# Shaping a minibinder against a PemK/MazF family toxin

The target was a type II toxin-antitoxin system PemK/MazF family toxin from Actinomycetota.

Target sequence: MPANRRGDCLERRGDRRHDRRGALVTPAQGDIWWAEAEDRRRPVLVVTRDEAVPVLGRILVAPVTRTVRGIPTEMPLDAADGLPQPCAASFDNLQPIRKSFLTDRLGSIRHRRYEICAALEALADC

Starting binder sequence: SIRRRAFRELRRAVRRAREEEGVESKPELYQILYDVLQRRAGGLSETEKLIVLEKFFNRVPSS

The two are predicted to dock like this:
């Protein structure tokens, strides 16, 4: 079901590449990827730093949605970042994800790494 | 606080890994520290452990 929870920043999938086990690209901090979960797929921003990615079973990602609330724990994203419409990576909803769920790299905001750090520091919990 | 205690445990673990075990690589260090959180911060969720670890490395100078 398409459901209201989708937040479909990348609804129009004109071209899909799926490579679960044979993926040769290692996720890197700042990357934006399609992530396929059991009941849906959505874009996510990779938050885990590069040196940790190969040694962790799951890495930290921020979901990317079209709901933009303009709060300090969001990073706004747009076409310059590889997304066809305005959206935001939500650090309020950070999730651990298996690397094998990342299917297609959409883009990267590696040049905005300090914003990733700032959004993470704005998060109050531990 | 809980986060402050976790940071203290991580700092001790870094010193031990470098001085007693000769750990040089950051990926190996990262794995060791995650395991420390698993043993000593069992009250934190997997998400919270990953967040704590990222924040820890954002603050640690390379010296």
């Amino acid at each position: 079901m398409p459901a209201n929870r989708r937040g479909d920043c990348l609804e129009r999938r004109g071209d899909r590449r799926h490579d679960r086990r044979g993926a040769l690209v290692t996720p890197a901090q700042g990357d934006i990827w399609w992530a396929e979960a059991e009941d849906r797929r959505r874009p996510v921003l990779v938050v885990t730093r590069d040196e940790a990615v190969p040694v962790l079973g799951r890495i930290l990602v921020a979901p990317v949605t079209r709901t933009v609330r303009g709060i300090p724990t969001e990073m706004p994203l747009d076409a310059a970042d590889g997304l066809p419409q305005p959206c935001a990576a939500s650090f309020d909803n950070l999730q651990p994800i298996r690397k094998s769920f990342l299917t297609d790299r959409l883009g990267s905001i590696r040049h905005r790494r300090y914003e990733i750090c700032a959004a993470l520091e704005a998060l109050a919990d531990c | 606080s809980i986060r402050r205690r976790a940071f203290r445990e991580l700092r001790r673990a870094v010193r031990r890994a470098r001085e007693e075990e000769g750990v040089e690589s950051k990926p190996e260090l990262y794995q060791i520290l995650y395991d420390v959180l698993q043993r000593r911060a069992g009250g934190l969720s997997e998400t919270e452990k990953l967040i704590v670890l990222e924040k820890f490395f954002n603050r640690v100078p390379s010296s």

Every structure and every change in binding described here was predicted by computation, and none was measured.

## Helix 3 at target R49 and P96

Our first candidate changed the binder by E54->K, and what followed for predicted binding was severe impairment. In helix 3, E54 had rested against target T48 and R49, forming a salt bridge with R49 and a hydrogen bond to its backbone. With lysine, the binder could not be placed reliably, presumably because a positive charge now faced the arginine. The starting design remained our reference, the best design so far.

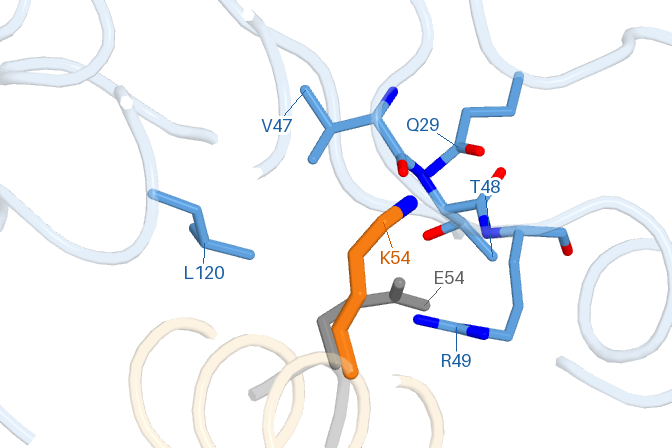
E54->K laid onto the earlier design's pose, with the old side chain gray, the new one orange, and target residues including Q29, T48 and R49 blue. Only one of the repeated predictions is pictured each time, with dashes for its possible hydrogen bonds; a bond that most other predictions lack is treated as absent in the text.

After the swap E46->Q, the modelled interface was plausibly far less stable. Binder E46, early in helix 3, had leaned on target P96, and the glutamine version found no dependable position on the target. Glutamine keeps roughly the shape of glutamate without its charge, so the charge may have mattered, although the proline contact alone did not explain why.

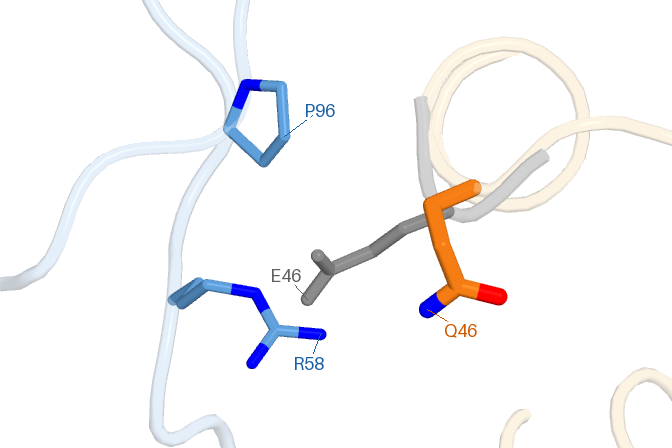
E46->Q beside target R58 and P96.

## Helix 3 along the target's C-terminal helix and R49

As a variant of the reference, K55->L was a stronger predicted binder. The lysine had touched target L120 and hydrogen-bonded to the backbone of L123. Leucine gave up that bond and settled against target L120, E121 and A124. A nonpolar side chain probably suited this largely greasy stretch of helix better than a charged one. This candidate became the reference.

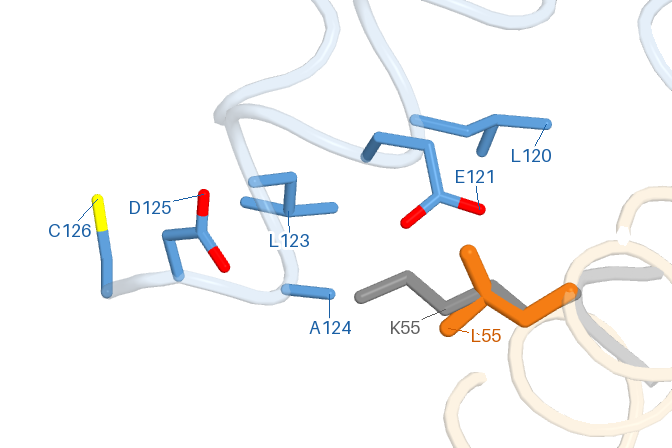
K55->L with target residues including L120, E121, L123 and A124.

So here was the deal with N58->D: it was predicted to bind worse. Binder N58 had hydrogen-bonded to target R49 and nestled against C117, whereas aspartate formed salt bridges with target R49 and R113. That might sound like a good trade, but the C117 contact was gone, and stripping water from a charged group may have cost more than the bridges repaid.

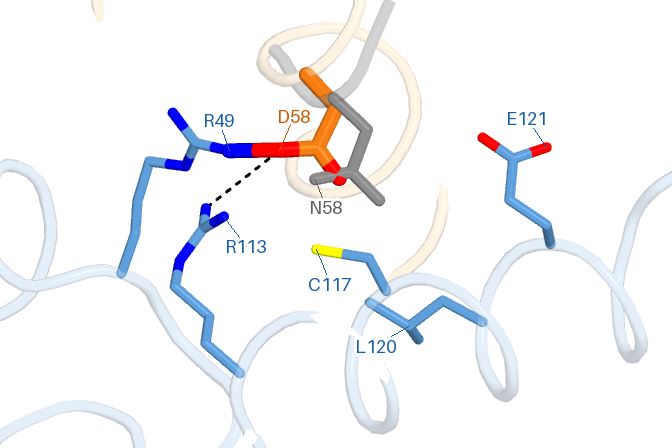
N58->D among target R49, R113 and C117.

Once F57->V was in the sequence, computed affinity was lower. Both the old ring and the new valine lay against target R49, but the neighbouring binder residue, N58, lost its contact with target C117. Perhaps the broad ring supported the arginine better. Valine is also less comfortable in a helix, which could have disturbed this end of helix 3.

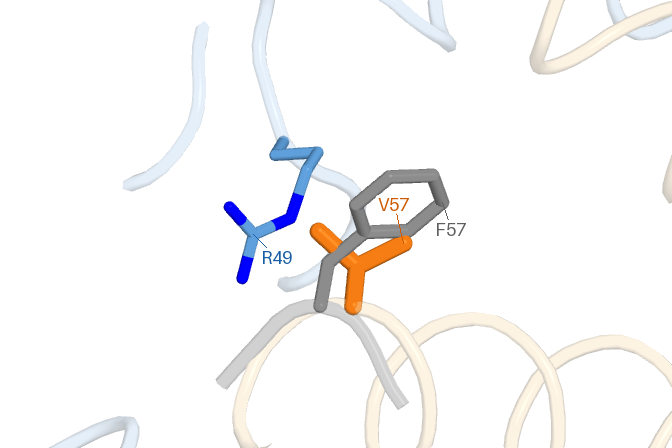
F57->V next to target R49.

With L55->F, the expectation was a steep drop in affinity. The reference's leucine had fitted against target L120, E121 and A124, while phenylalanine left no trustworthy model of the complex. Being hydrophobic was evidently not enough, and the rigid ring may have been too bulky for the space.

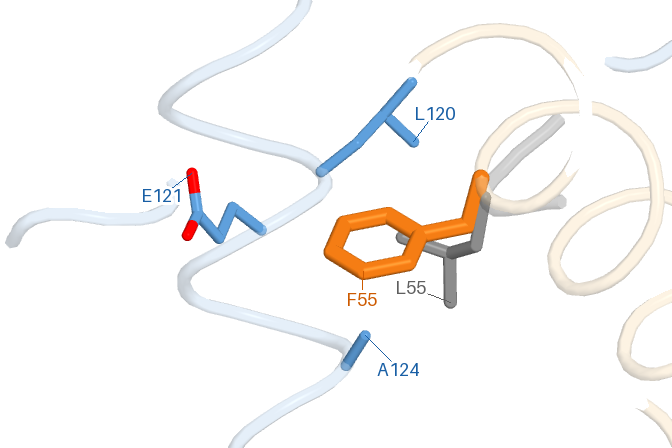
L55->F facing target L120, E121 and A124.

The binder was then changed by L55->E, and the predicted consequence was a large loss of binding. No clear docking arrangement emerged. Glutamate would have brought a negative charge close to target E121 and to the nonpolar L120 and A124, a likely mismatch with the whole patch that leucine had covered. We kept L55.

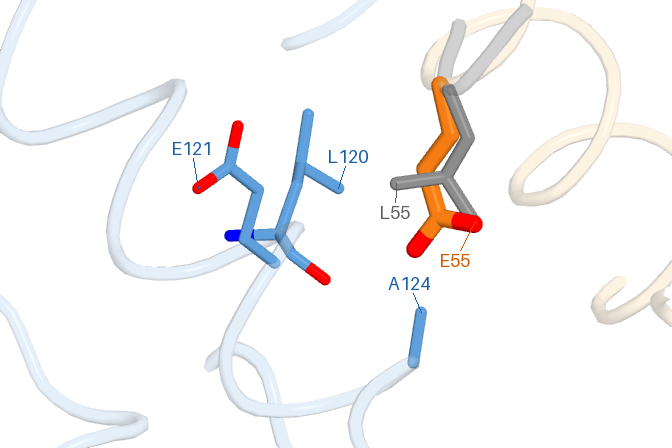
L55->E alongside target L120, E121 and A124.

The interface after E54->A was, in the prediction, much less stable. Alanine gave up the salt bridge and backbone hydrogen bond to target R49 and only grazed target L60 and L120. The damage also spread: binder N58 lost its hydrogen bond to R49, and binder E46 lost a salt bridge that it made with target R58 in the reference. That suggested E54 helped seat the whole helix.

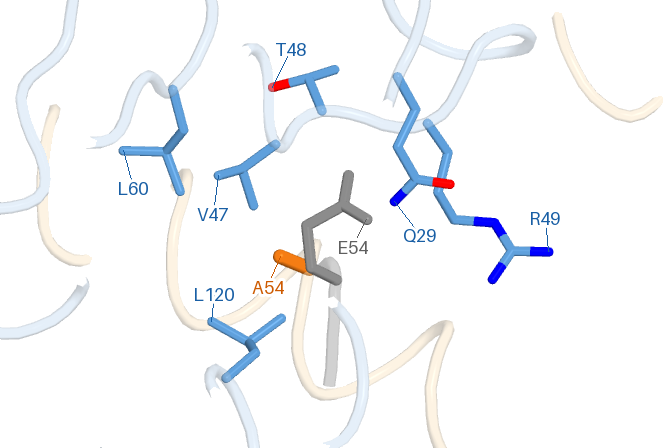
E54->A with target T48, R49, L60 and L120.

Compared with the reference, the R59->I candidate was a far weaker binder by computation. Binder R59, late in helix 3, had formed a salt bridge with target E121. Isoleucine made no lasting contact with the target, and binder L55 lost touch with E121 too. The charge pair seemed to fasten this end of the helix.

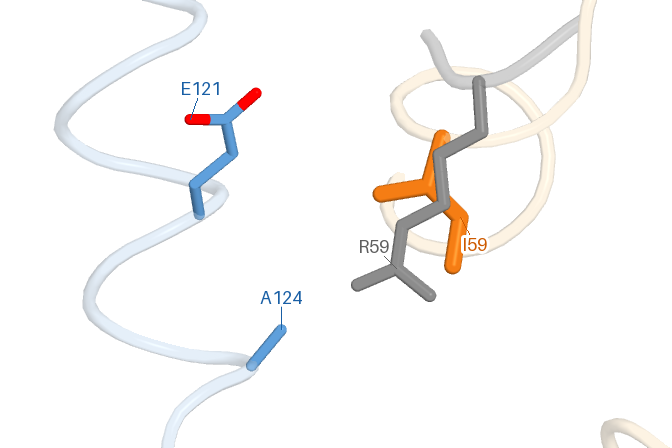
R59->I near target E121 and A124.

Here was the story with N58->Q: it bound worse in the prediction. Glutamine still touched target C117 and added hydrogen bonds to that residue's backbone and to target E121, but asparagine's hydrogen bond to target R49 disappeared. Taken with the aspartate result, this pointed to a preference for a short, neutral side chain able to engage both R49 and C117.

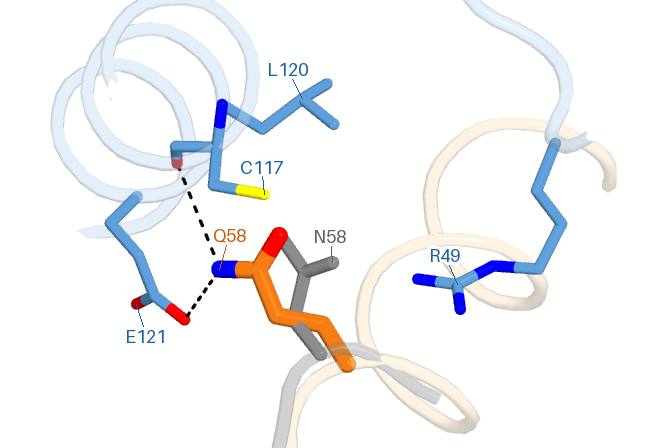
N58->Q among target R49, C117 and E121.

## Helix 2 at target E51 and V55

With P27->A in the sequence, predicted affinity was essentially unchanged. In the reference, this helix 2 proline only brushed target E51 and V55, and alanine did likewise. There was apparently little to gain or lose in so light a contact, and the proline stayed.

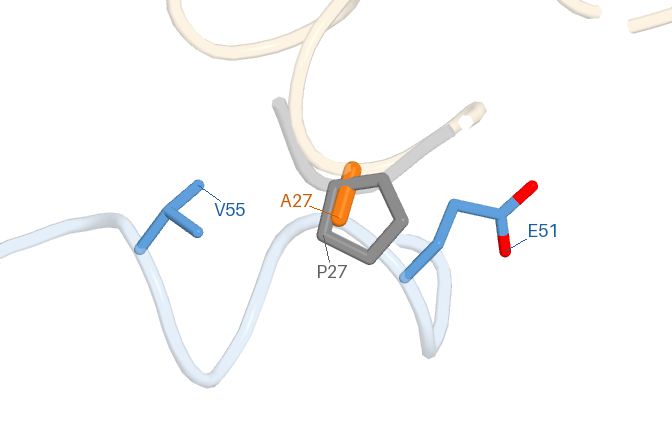
P27->A beside target E51 and V55.

## Helix 3 at target L94 and R49

In the case of T47->D, affinity was expected to fall sharply. Binder T47 had sat against target L94, and with aspartate there was no convincing placement of the binder. A leucine offers nothing to compensate a charge pressed against it, which may have been the trouble.

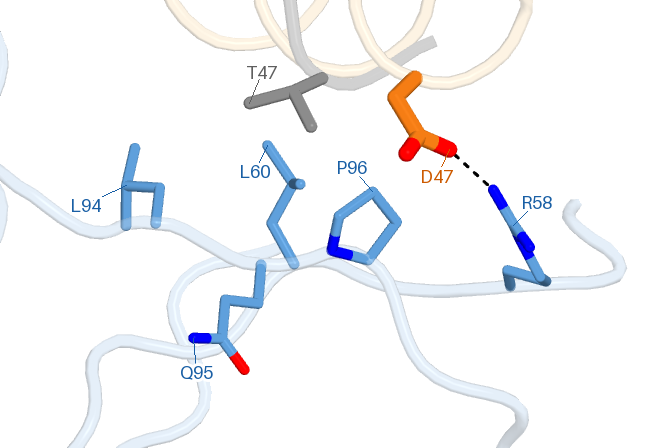
T47->D with target L60, L94 and P96.

The next candidate carried E54->D, and what followed was a major impairment of modelled binding. The charge was the same, yet the complex could no longer be predicted with confidence. Aspartate is one methylene shorter, and probably could not reproduce glutamate's hold on both the side chain and backbone of target R49. Reach appeared to matter along with charge.

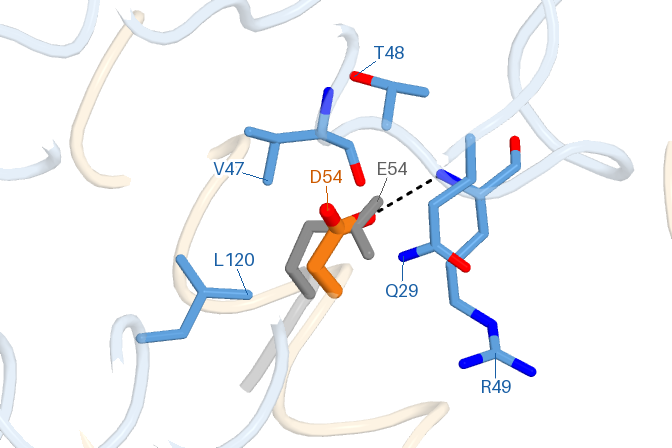
E54->D with target Q29, T48 and R49.

After T47->Y, the computed interface looked far less stable. Threonine's contact with target L94 gave way to a complex with no well-defined arrangement. Tyrosine may simply have been too large. Together with the aspartate result, that suggested a site suited to something small and uncharged.

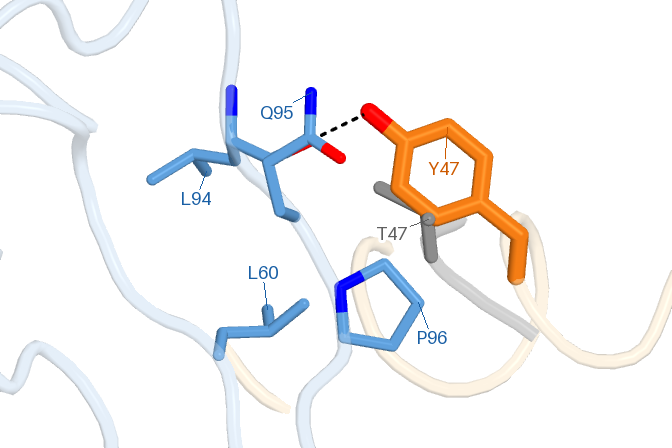
T47->Y near target L60, L94 and P96.

## Helix 2 along the target helix bearing E51 and V55

As a variant of the reference, K26->D was predicted to be about as effective a binder. Lysine had rested on target E51, and aspartate kept that contact despite bringing like charges together. You might have expected a penalty, but perhaps surrounding water softened the repulsion. The swap was not carried forward.

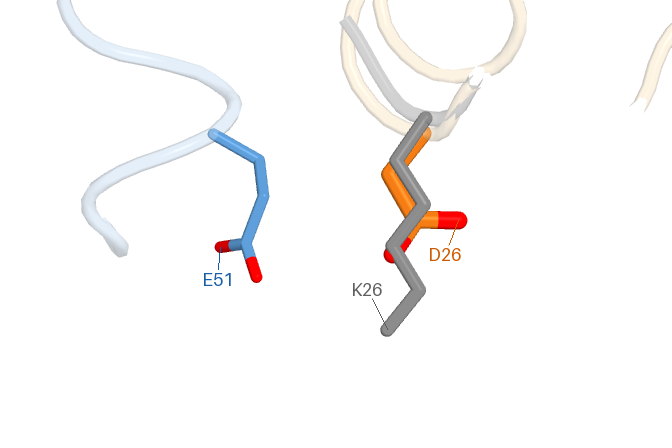
K26->D next to target E51.

As for Q31->L, the deal was this: it was predicted to bind far better. Both glutamine and leucine lay against target V55, so the partner stayed the same while the chemistry changed. Replacing a polar amide with a hydrocarbon likely made a better hydrophobic match for the valine. This candidate, carrying L31 and L55, became the reference.

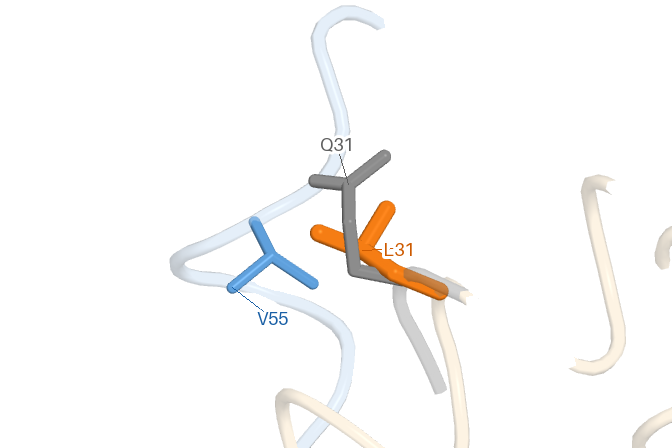
Q31->L against target V55.

## The middle and end of helix 3

Once N58->D was placed in this new reference, computed affinity was much lower. Here asparagine had hydrogen-bonded to target R49 and R113 and touched C117. Aspartate held only a salt bridge to R49, and binder L55 lost its contact with target A124. In both backgrounds, then, the predictions preferred the neutral amide to the acid.

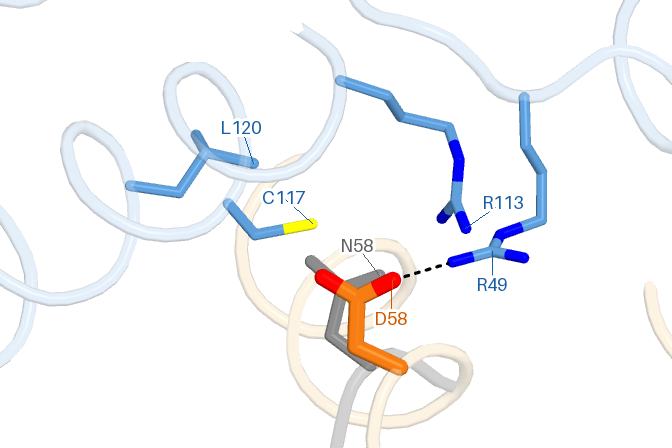
N58->D with target R49, R113, C117 and L120.

With L53->M, affinity for the target was expected to increase. Neither leucine nor methionine at this helix 3 position made a persistent contact with the target, so the contacts did not explain the gain. An effect on the binder's own packing was one possibility. The swap was kept.

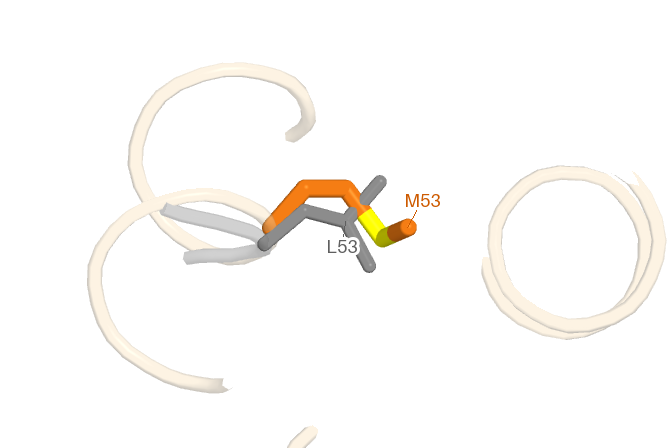
L53->M in the binder, with no target residue close enough to be drawn.

## The whole interface

The best design overall combined Q31->L, L53->M and K55->L. It was predicted to bind far better than the starting design, and its interface was modelled with confidence.

Final binder sequence: SIRRRAFRELRRAVRRAREEEGVESKPELYLILYDVLQRRAGGLSETEKLIVMELFFNRVPSS

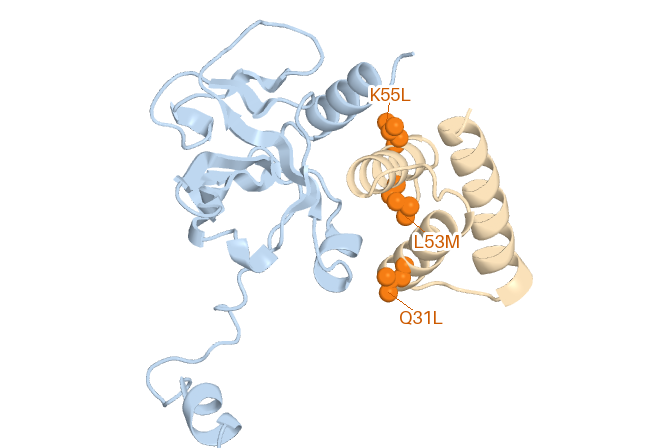
The final complex, with the target pale blue, the binder pale orange, and the side chains that differ from the start as orange spheres.

So what did this target want from a binder? The predictions favored a precise polar arrangement around target R49. Binder position 54 called for glutamate, which in the final model also hydrogen-bonded to target Q29. Nearby, the binder did best with an aromatic ring at 57, a short neutral amide at 58, and arginine at 59 to pair with target E121. At the other end of helix 3, glutamate at 46 paired with target R58.

Around those polar contacts, the predictions favored well-fitted nonpolar ones: leucine at binder position 31 against target V55, leucine at 55 against target L120 and A124, and the compact threonine at 47 against target L94. Binder Y30, Y34, L50 and I51 also lay against the target's leucines, though they were never varied. Methionine was preferred at 53 without a steady target contact, while positions 26 and 27 tolerated the swaps tried.

The changes to avoid, by these predictions, were shortening E54 or reversing its charge, removing the charge at 46 or 59, putting an acid or a bulky ring at 47 or 55, shrinking F57 to valine, and making N58 longer or acidic, even where that offered new hydrogen bonds or salt bridges.